A nanobody against a bacterial polyketide cyclase

The target is a bacterial polyketide cyclase, modelled with this sequence: MMQFEEQIVIAAPPEKVFALYENVTAWSSWDPDVKTSSIEGSFSSGASGSLQPSSGPKAKIKFTEVMPNRSFTVETKLPLCVMRFEHELTLLPSGTNAKHRVTFQGLLSSFFGRVIGSQIRKGLPNTLQGLKRAAEHQS

The starting design is a nanobody (VHH): QLQLVESGGGLVQAGGSLRLSCTASGSVAVAGWFRQGPGKEREFVAVIDWSDGITYYVDSVKGRFTISRDNAKNTLYLQMNSLKSEDTAVYYCAAATSIFMLFAYWGKGTRVTVSS

Backbone model:
């Protein structure tokens, strides 16, 4: 299993941060790695959706775990590998710690981790900075 | 539609070598070799990403097999050395046009028989 993880402190309560996750069709407004994104039905475990990264084809995603205001995970299938995007929020006196983790599981996990690892390492901090700006901005 | 044509299979004595080739008719992002031995399910052998040439091998072939590609000829290779009877199989070339896609394109296979 290969994984990549980054985190950031956001000066906003977890509920405000999580609302940005729940608005799936607007992810491109704060996440520079997302071109389009959608969900079928409610933001809940078992929901299906789609995500088109800014550089690549549209992919089917599945929301495998959703804990309101705390965490959610989406996954997508690669050849002989499952790629997961995990999101965890922790309450802090100063706001929220947002942790994003990408994991690869399966026979080709080390292969995909090596092939797209530099892109993931660059993307995770950029996504978190976008999330921070959006959550801290008074709209 | 991407087409894949394999060649290079044949009969070889244990300890011998063969090189398989797979020529692609269009752009490839990820390509690999699979094999199916007698009475067995198709299994992964090796994979390469076309852009940077990063590879991965199943443990049973590490150190004996080498996957490579020639970008100018749009051709995938599998160099098989120190062949064993358990390497006897039909070998299949497979490819995807994006690193994020399942292997959608397959060759018809080339038979490799390793005699003891």
């Amino acid at each position: 299993m290969m994984q990549f993880e980054e985190q950031i402190v956001i000066a906003a309560p977890p509920e405000k941060v999580f609302a940005l996750y729940e608005n799936v069709t607007a992810w491109s407004s704060w996440d520079p790695d997302v071109k389009t994104s959608s969900i079928e039905g409610s933001f809940s475990s078992g929901a299906s959706g789609s995500l088109q990264p800014s550089s690549g084809p549209k992919a089917k995603i599945k929301f495998t775990e959703v804990m309101p205001n705390r965490s959610f995970t989406v996954e997508t299938k690669l050849p002989l590998c499952v790629m997961r995007f995990e999101h965890e929020l922790t309450l802090l006196p100063s706001g929220t710690n947002a942790k994003h983790r990408v994991t690869f599981q399966g026979l080709l996990s080390s292969f995909f981790g090596r092939v797209i690892g530099s892109q993931i390492r660059k993307g995770l901090p950029n996504t978190l900075q976008g999330l921070k700006r959006a959550a801290e901005h008074q709209s | 539609q991407l087409q894949l044509v394999e060649s290079g299979g044949g009969l070889v004595q244990a300890g011998g070598s063969l090189r398989l080739s797979c020529t692609a008719s269009g752009s490839v992002a990820v390509a690999g070799w699979f094999r199916q031995g007698p009475g067995k399910e198709r299994e992964f052998v090796a994979v390469i990403d076309w852009s940077d040439g990063i590879t991965y091998y199943v443990d049973s072939v590490k150190g004996r097999f080498t996957i490579s590609r020639d970008n100018a000829k749009n051709t995938l290779y599998l160099q098989m050395n120190s062949l064993k009877s358990e390497d006897t199989a039909v070998y299949y070339c497979a490819a995807a046009t994006s690193i994020f896609m399942l292997f959608a394109y397959w060759g018809k296979g080339t038979r490799v028989t390793v005699s003891s």

Residues are numbered sequentially along each chain, without an antibody numbering scheme. All structures and effects come from computational prediction, and none is measured.

The nanobody sits on a largely hydrophobic patch formed by a helix, a strand and adjoining loops. Its V30, V47, D49, I54 and Y56 surround F111 of the target helix, while its T55 backbone forms a hydrogen bond with target R114. In the binder's third hypervariable loop (CDR3), I99 lies against the helix, F100 spans target L78 and I116, and L102 and F103 meet target P79. Framework residues F34 and F44 cover target L80.

1. The first variant combines D49V and L102V. In the starting design, D49 rests against target F111 and V115, and L102 against target L78 and P79. The variant is predicted to bind far worse. No reliable pose emerges, so the contacts cannot show which replacement is responsible.

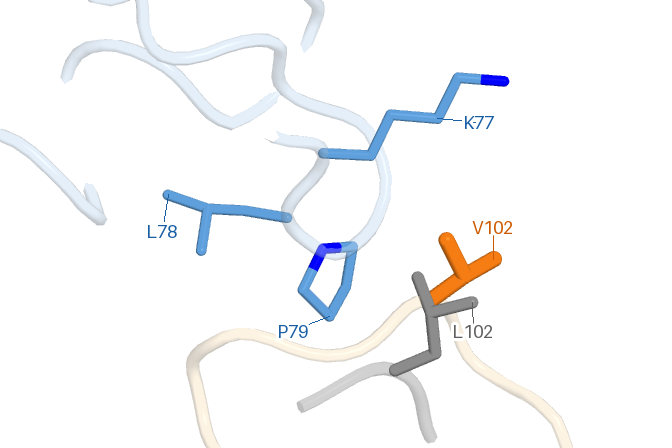
L102V near target K77, L78 and P79, with the old side chain in gray, the new one in orange and target residues in blue. The close-ups each come from a single predicted structure, whose polar contacts are dashed; the discussion ignores those that don't recur across predictions.

2. F100I and M101V place β-branched side chains in CDR3, where F100 contacts target L78 and I116 and M101 only grazes target P79. The pair is expected to reduce affinity sharply, and its placement is uncertain. Loss of the broad aromatic ring is a plausible cause, although neither replacement is tested alone.

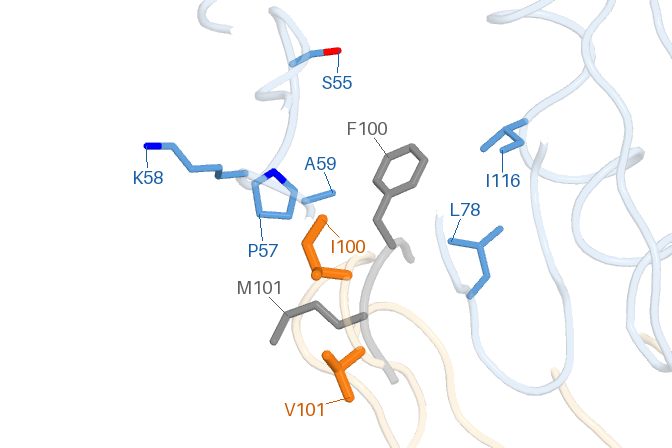
F100I and M101V, superimposed on the parent pose, near target P57, A59, L78 and I116.

3. I54N puts an amide in place of a hydrocarbon side chain that touches target F111, R114 and V115. This replacement is predicted to be strongly deleterious, leaving no credible model of the complex. Asparagine probably pays to shed its water against this face of the helix while restoring little of the nonpolar contact.

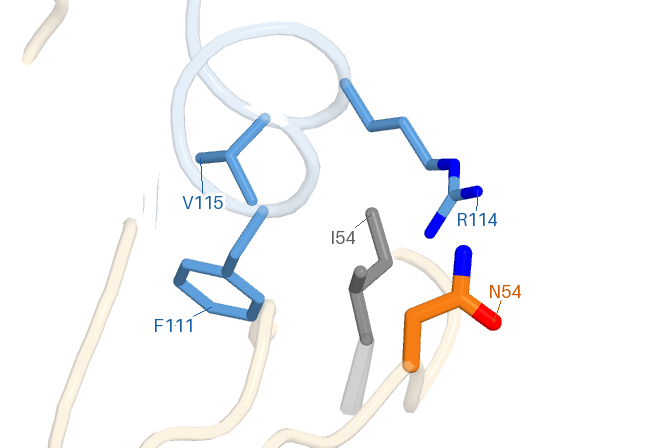
I54N beside target F111, R114 and V115.

4. V47T and I99A are made together. V47 lies against target L108 and F111, and I99 against target F112, V115 and I116. Predicted binding is far worse, and the new contacts cannot be assigned. Threonine brings a hydroxyl into a hydrophobic cluster and alanine removes most of a side chain, so either could account for the loss.

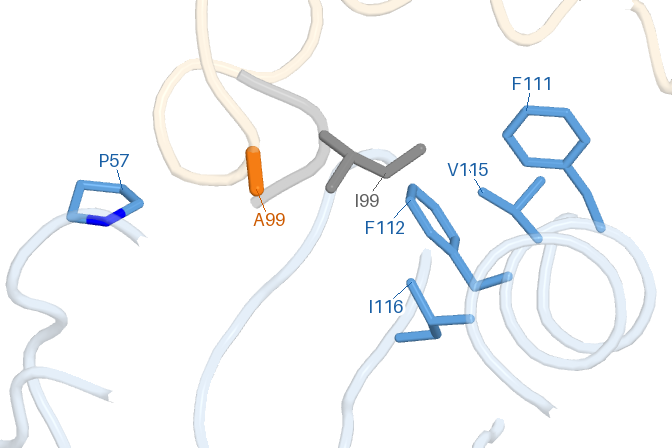
I99A, superimposed on the parent pose, near target F111, F112, V115 and I116.

5. I54L and F103L introduce leucine where I54 meets target F111, R114 and V115 and where F103 meets target P79. A large reduction in affinity is expected, with no dependable pose. Both positions remain hydrophobic, which suggests that shape or size also matters at one or both.

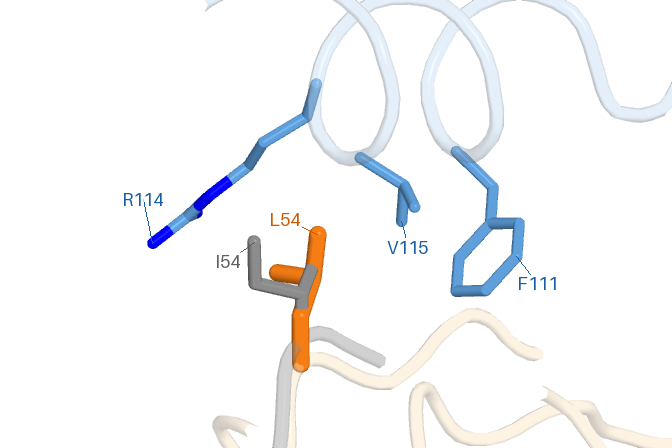
I54L beside target F111, R114 and V115.

6. D49E adds a methylene group to the acidic side chain next to target F111 and V115. The change is predicted to be neutral, and the starting design remains the parent sequence. E49 keeps the same partners, while binder I99 loses contact with target F112. Position 49 appears to have room for a longer side chain but gains nothing from this one.

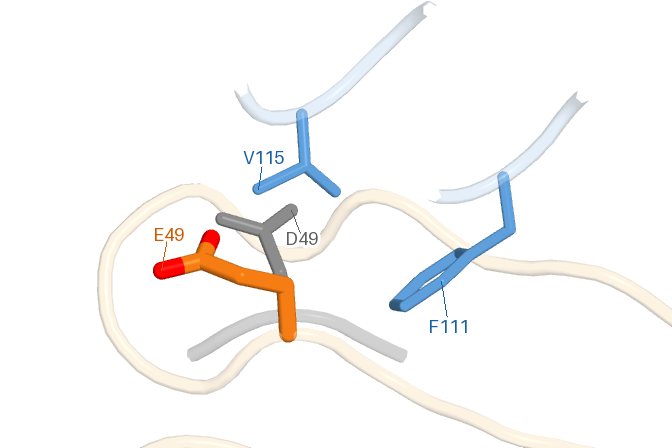
D49E beside target F111 and V115.

7. T55Q is paired with L102V. T55 bonds through its backbone to target R114, and L102 touches target L78 and P79. Affinity is expected to stay about the same, and neither replacement is kept. Q55 preserves the hydrogen bond, as a main-chain interaction allows. V102 only brushes target K77, L78 and P79, and binder I99 loses target V115. Tolerance of L102V here points to D49V, or the combination, as the difficulty in variant 1.

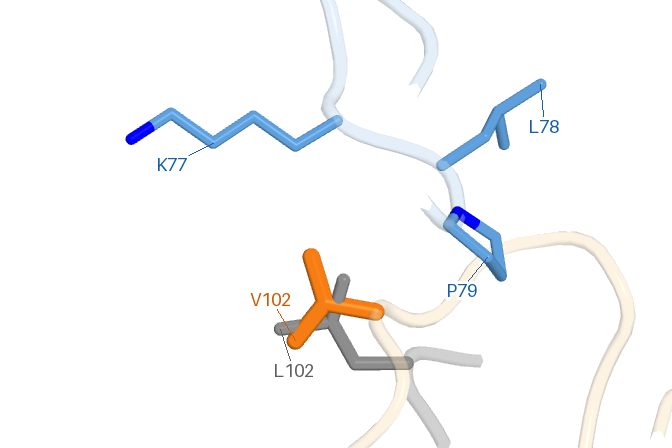
L102V beside target K77, L78 and P79.

8. V30I slightly enlarges a side chain that rests on target F111. The variant is predicted to bind better and becomes the parent sequence. I30 retains that contact and also reaches target F112. The added carbon probably fills space beside the aromatic rings, extending the hydrophobic contact while preserving β-branching.

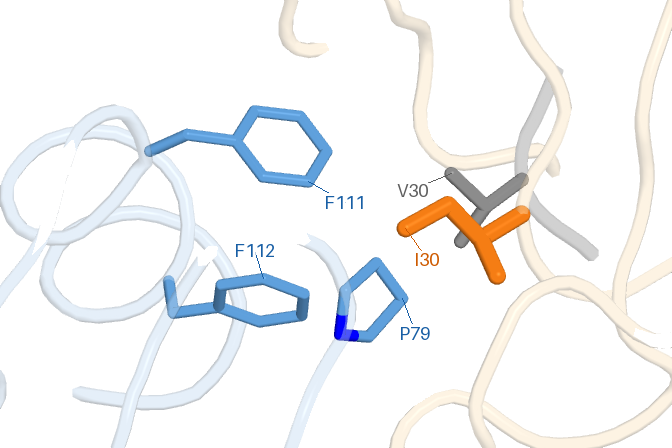
V30I with target P79, F111 and F112.

9. S98F and F103M add an aromatic ring at one CDR3 position and remove one at another. S98 touches target P57, and F103 touches target P79. Together they are predicted to be neutral, so the parent sequence stands. F98 meets target G56 and P57, M103 stays on target P79, and binder F100 gains target M83. Flexible methionine may substitute adequately for the ring, though opposing effects could also cancel.

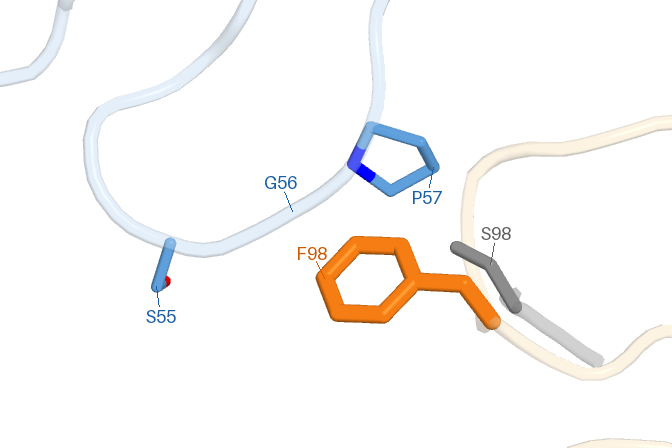
S98F near target S55, G56 and P57.

10. I99V and F103H alter residues that contact, respectively, the target helix at F112, V115 and I116 and the target loop at P79. The combination is predicted to be strongly deleterious and yields no trustworthy pose. Polar histidine may be poorly suited to the nonpolar surroundings of the proline, but this variant cannot separate that from the shortening at position 99.

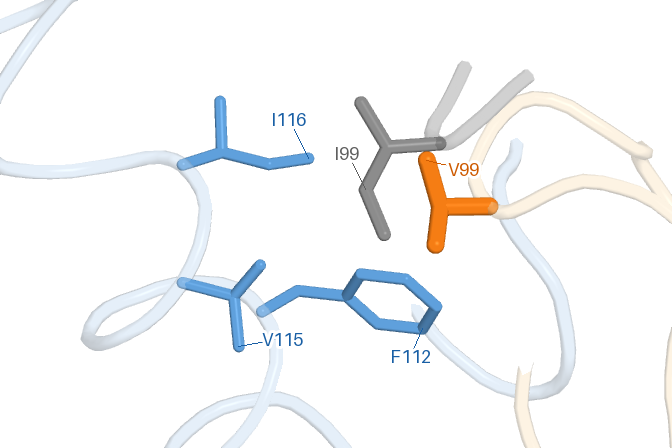
I99V beside target F112, V115 and I116.

11. F100H and F103Y retain aromatic rings but give each a polar group. F100 lies on target L78 and I116, and F103 on target P79. The variant is predicted to bind far worse, and its orientation is unresolved. A likely explanation is the cost of burying polar atoms without partners at either site.

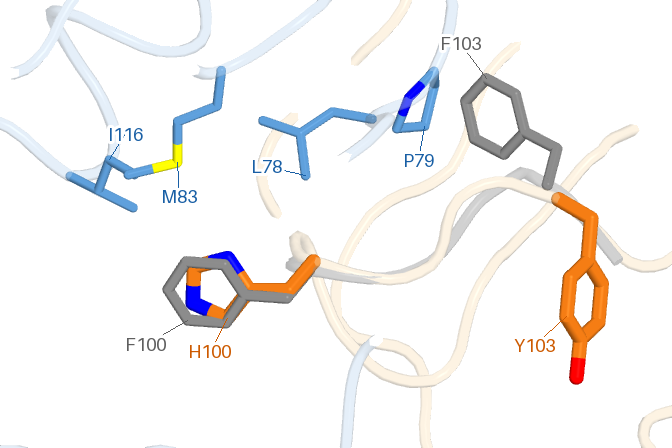
F100H and F103Y, superimposed on the parent pose, near target L78, P79, M83 and I116.

12. I99V is now combined with M101G. I99 contacts target F112, V115 and I116, whereas M101 makes only glancing contact with target P79. The pair is expected to enhance affinity, and both join V30I in the parent sequence. V99 keeps target V115 and I116, G101 remains marginal to target P79, and binder F100 exchanges target L78 for Q119. These contacts do not readily explain the gain, though glycine may let the loop adopt a more favorable conformation. The result also makes F103H the likelier liability in variant 10.

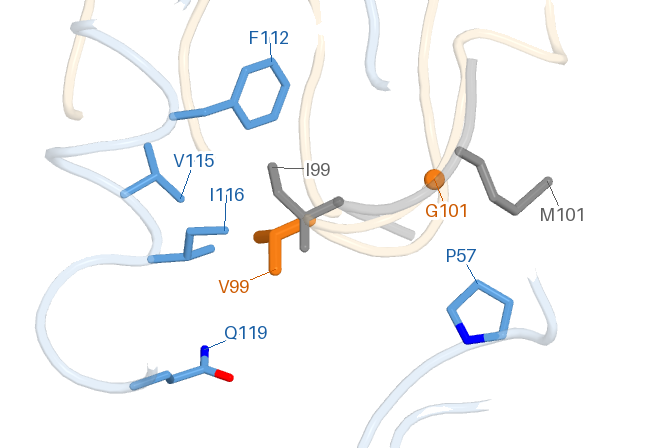
I99V and M101G near target F112, V115, I116 and Q119.

13. Y56F and S98M each remove a hydroxyl. In the parent sequence, Y56 covers target L107, L108 and F111, and S98 touches target P57. Binding is predicted to be worse, and the pair is dropped. Both new residues keep those partners, but elsewhere binder V99, F100 and L102 lose target V115, Q119 and K77, respectively. A shift of CDR3 may therefore underlie the loss.

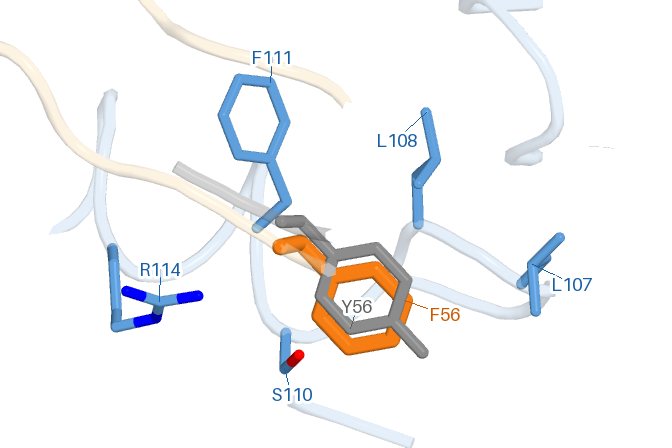
Y56F among target L107, L108, S110, F111 and R114.

14. D49L and L102E remove one negative charge and introduce another. D49 adjoins target F111 and V115, and L102 now lies against target K77 and L78. The predicted effect is neutral, leaving the parent sequence unchanged. L49 scarcely reaches the helix, while E102 forms a salt bridge with target K77. Binder F100 gains target P57, A59 and L78, but binder I54, Y56 and S98 lose target R114, L107 and P57, respectively. Gains and losses may balance. The charge at position 49 seems dispensable, so any penalty from valine in variant 1 more likely reflects its shape.

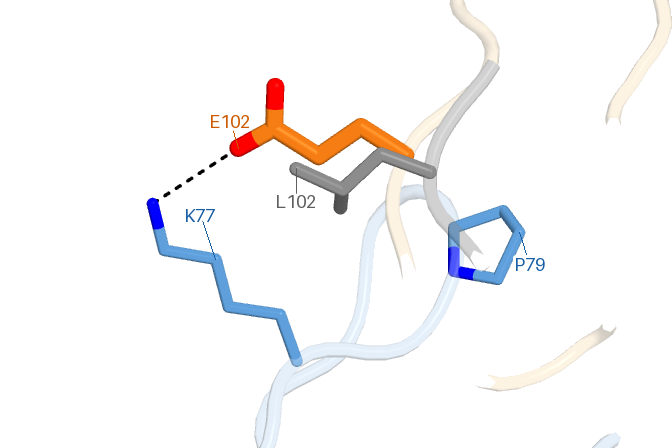
L102E near target K77 and P79, with the parent binder superimposed on the variant's pose.

15. V99I, a return to the starting residue, is combined with L102E. V99 touches target V115 and I116, and L102 touches target K77 and L78. The combination is predicted to be beneficial and is retained. Both new side chains make only light contacts, I99 with target K77 to P79, F112 and I116, and E102 with target K77 and P79. Binder F100 gains target P57, A59 and T76, while binder F44, Y56 and S98 lose target L80, L107 and P57, respectively. With the salt bridge absent, reseating of F100 is a more plausible cause, and neither replacement can be credited alone.

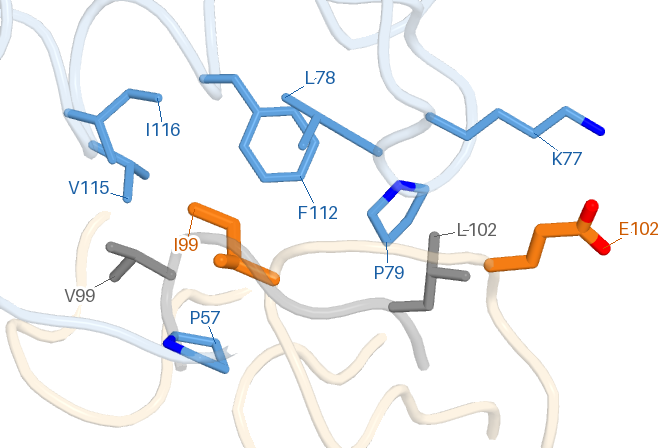
V99I and L102E near target K77, L78, P79, F112 and I116.

Variant 15 ranks highest in the series and is predicted to bind far better than the starting design. It carries V30I, M101G and L102E: QLQLVESGGGLVQAGGSLRLSCTASGSVAIAGWFRQGPGKEREFVAVIDWSDGITYYVDSVKGRFTISRDNAKNTLYLQMNSLKSEDTAVYYCAAATSIFGEFAYWGKGTRVTVSS

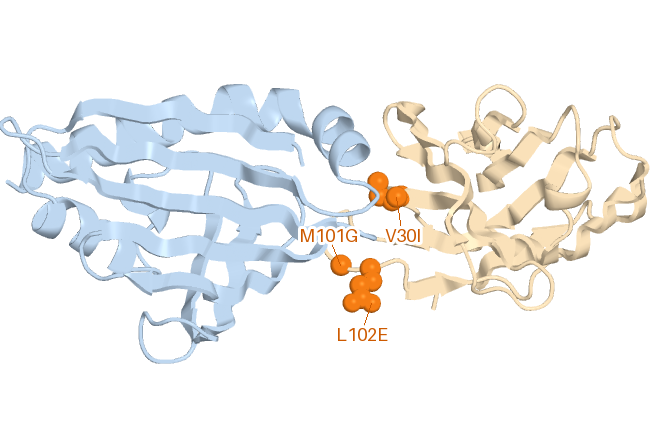
The final complex, with the target in pale blue, the binder in pale orange and side chains that differ from the start as orange spheres.

For this target, the predictions favor a closely fitted hydrophobic surface around F111 of the helix. On the binder, that means isoleucine at 30 to reach target F112, isoleucine at 54, and V47 and Y56 against target L108 and F111, with F34 and F44 covering nearby leucines. Position 55 contributes a backbone hydrogen bond, and position 49 accepts aspartate, glutamate or, in one pairing, leucine.

In CDR3, the favored arrangement has phenylalanine at 100 against target P57, A59, T76 and L78, and phenylalanine at 103 against target P79, L80 and L108, where methionine may also serve. Glycine at 101 forms a backbone hydrogen bond with the main chain of target K77. Position 99 takes isoleucine or valine, and position 102 accommodates glutamate.

The predictions argue most directly against polar asparagine at 54. Paired replacements also counsel caution with polar groups at 47, 100 and 103, valine at 49, alanine at 99 and loss of the ring at 100. Hydrophobicity alone appears insufficient, since I54L with F103L and Y56F with S98M are both expected to reduce affinity.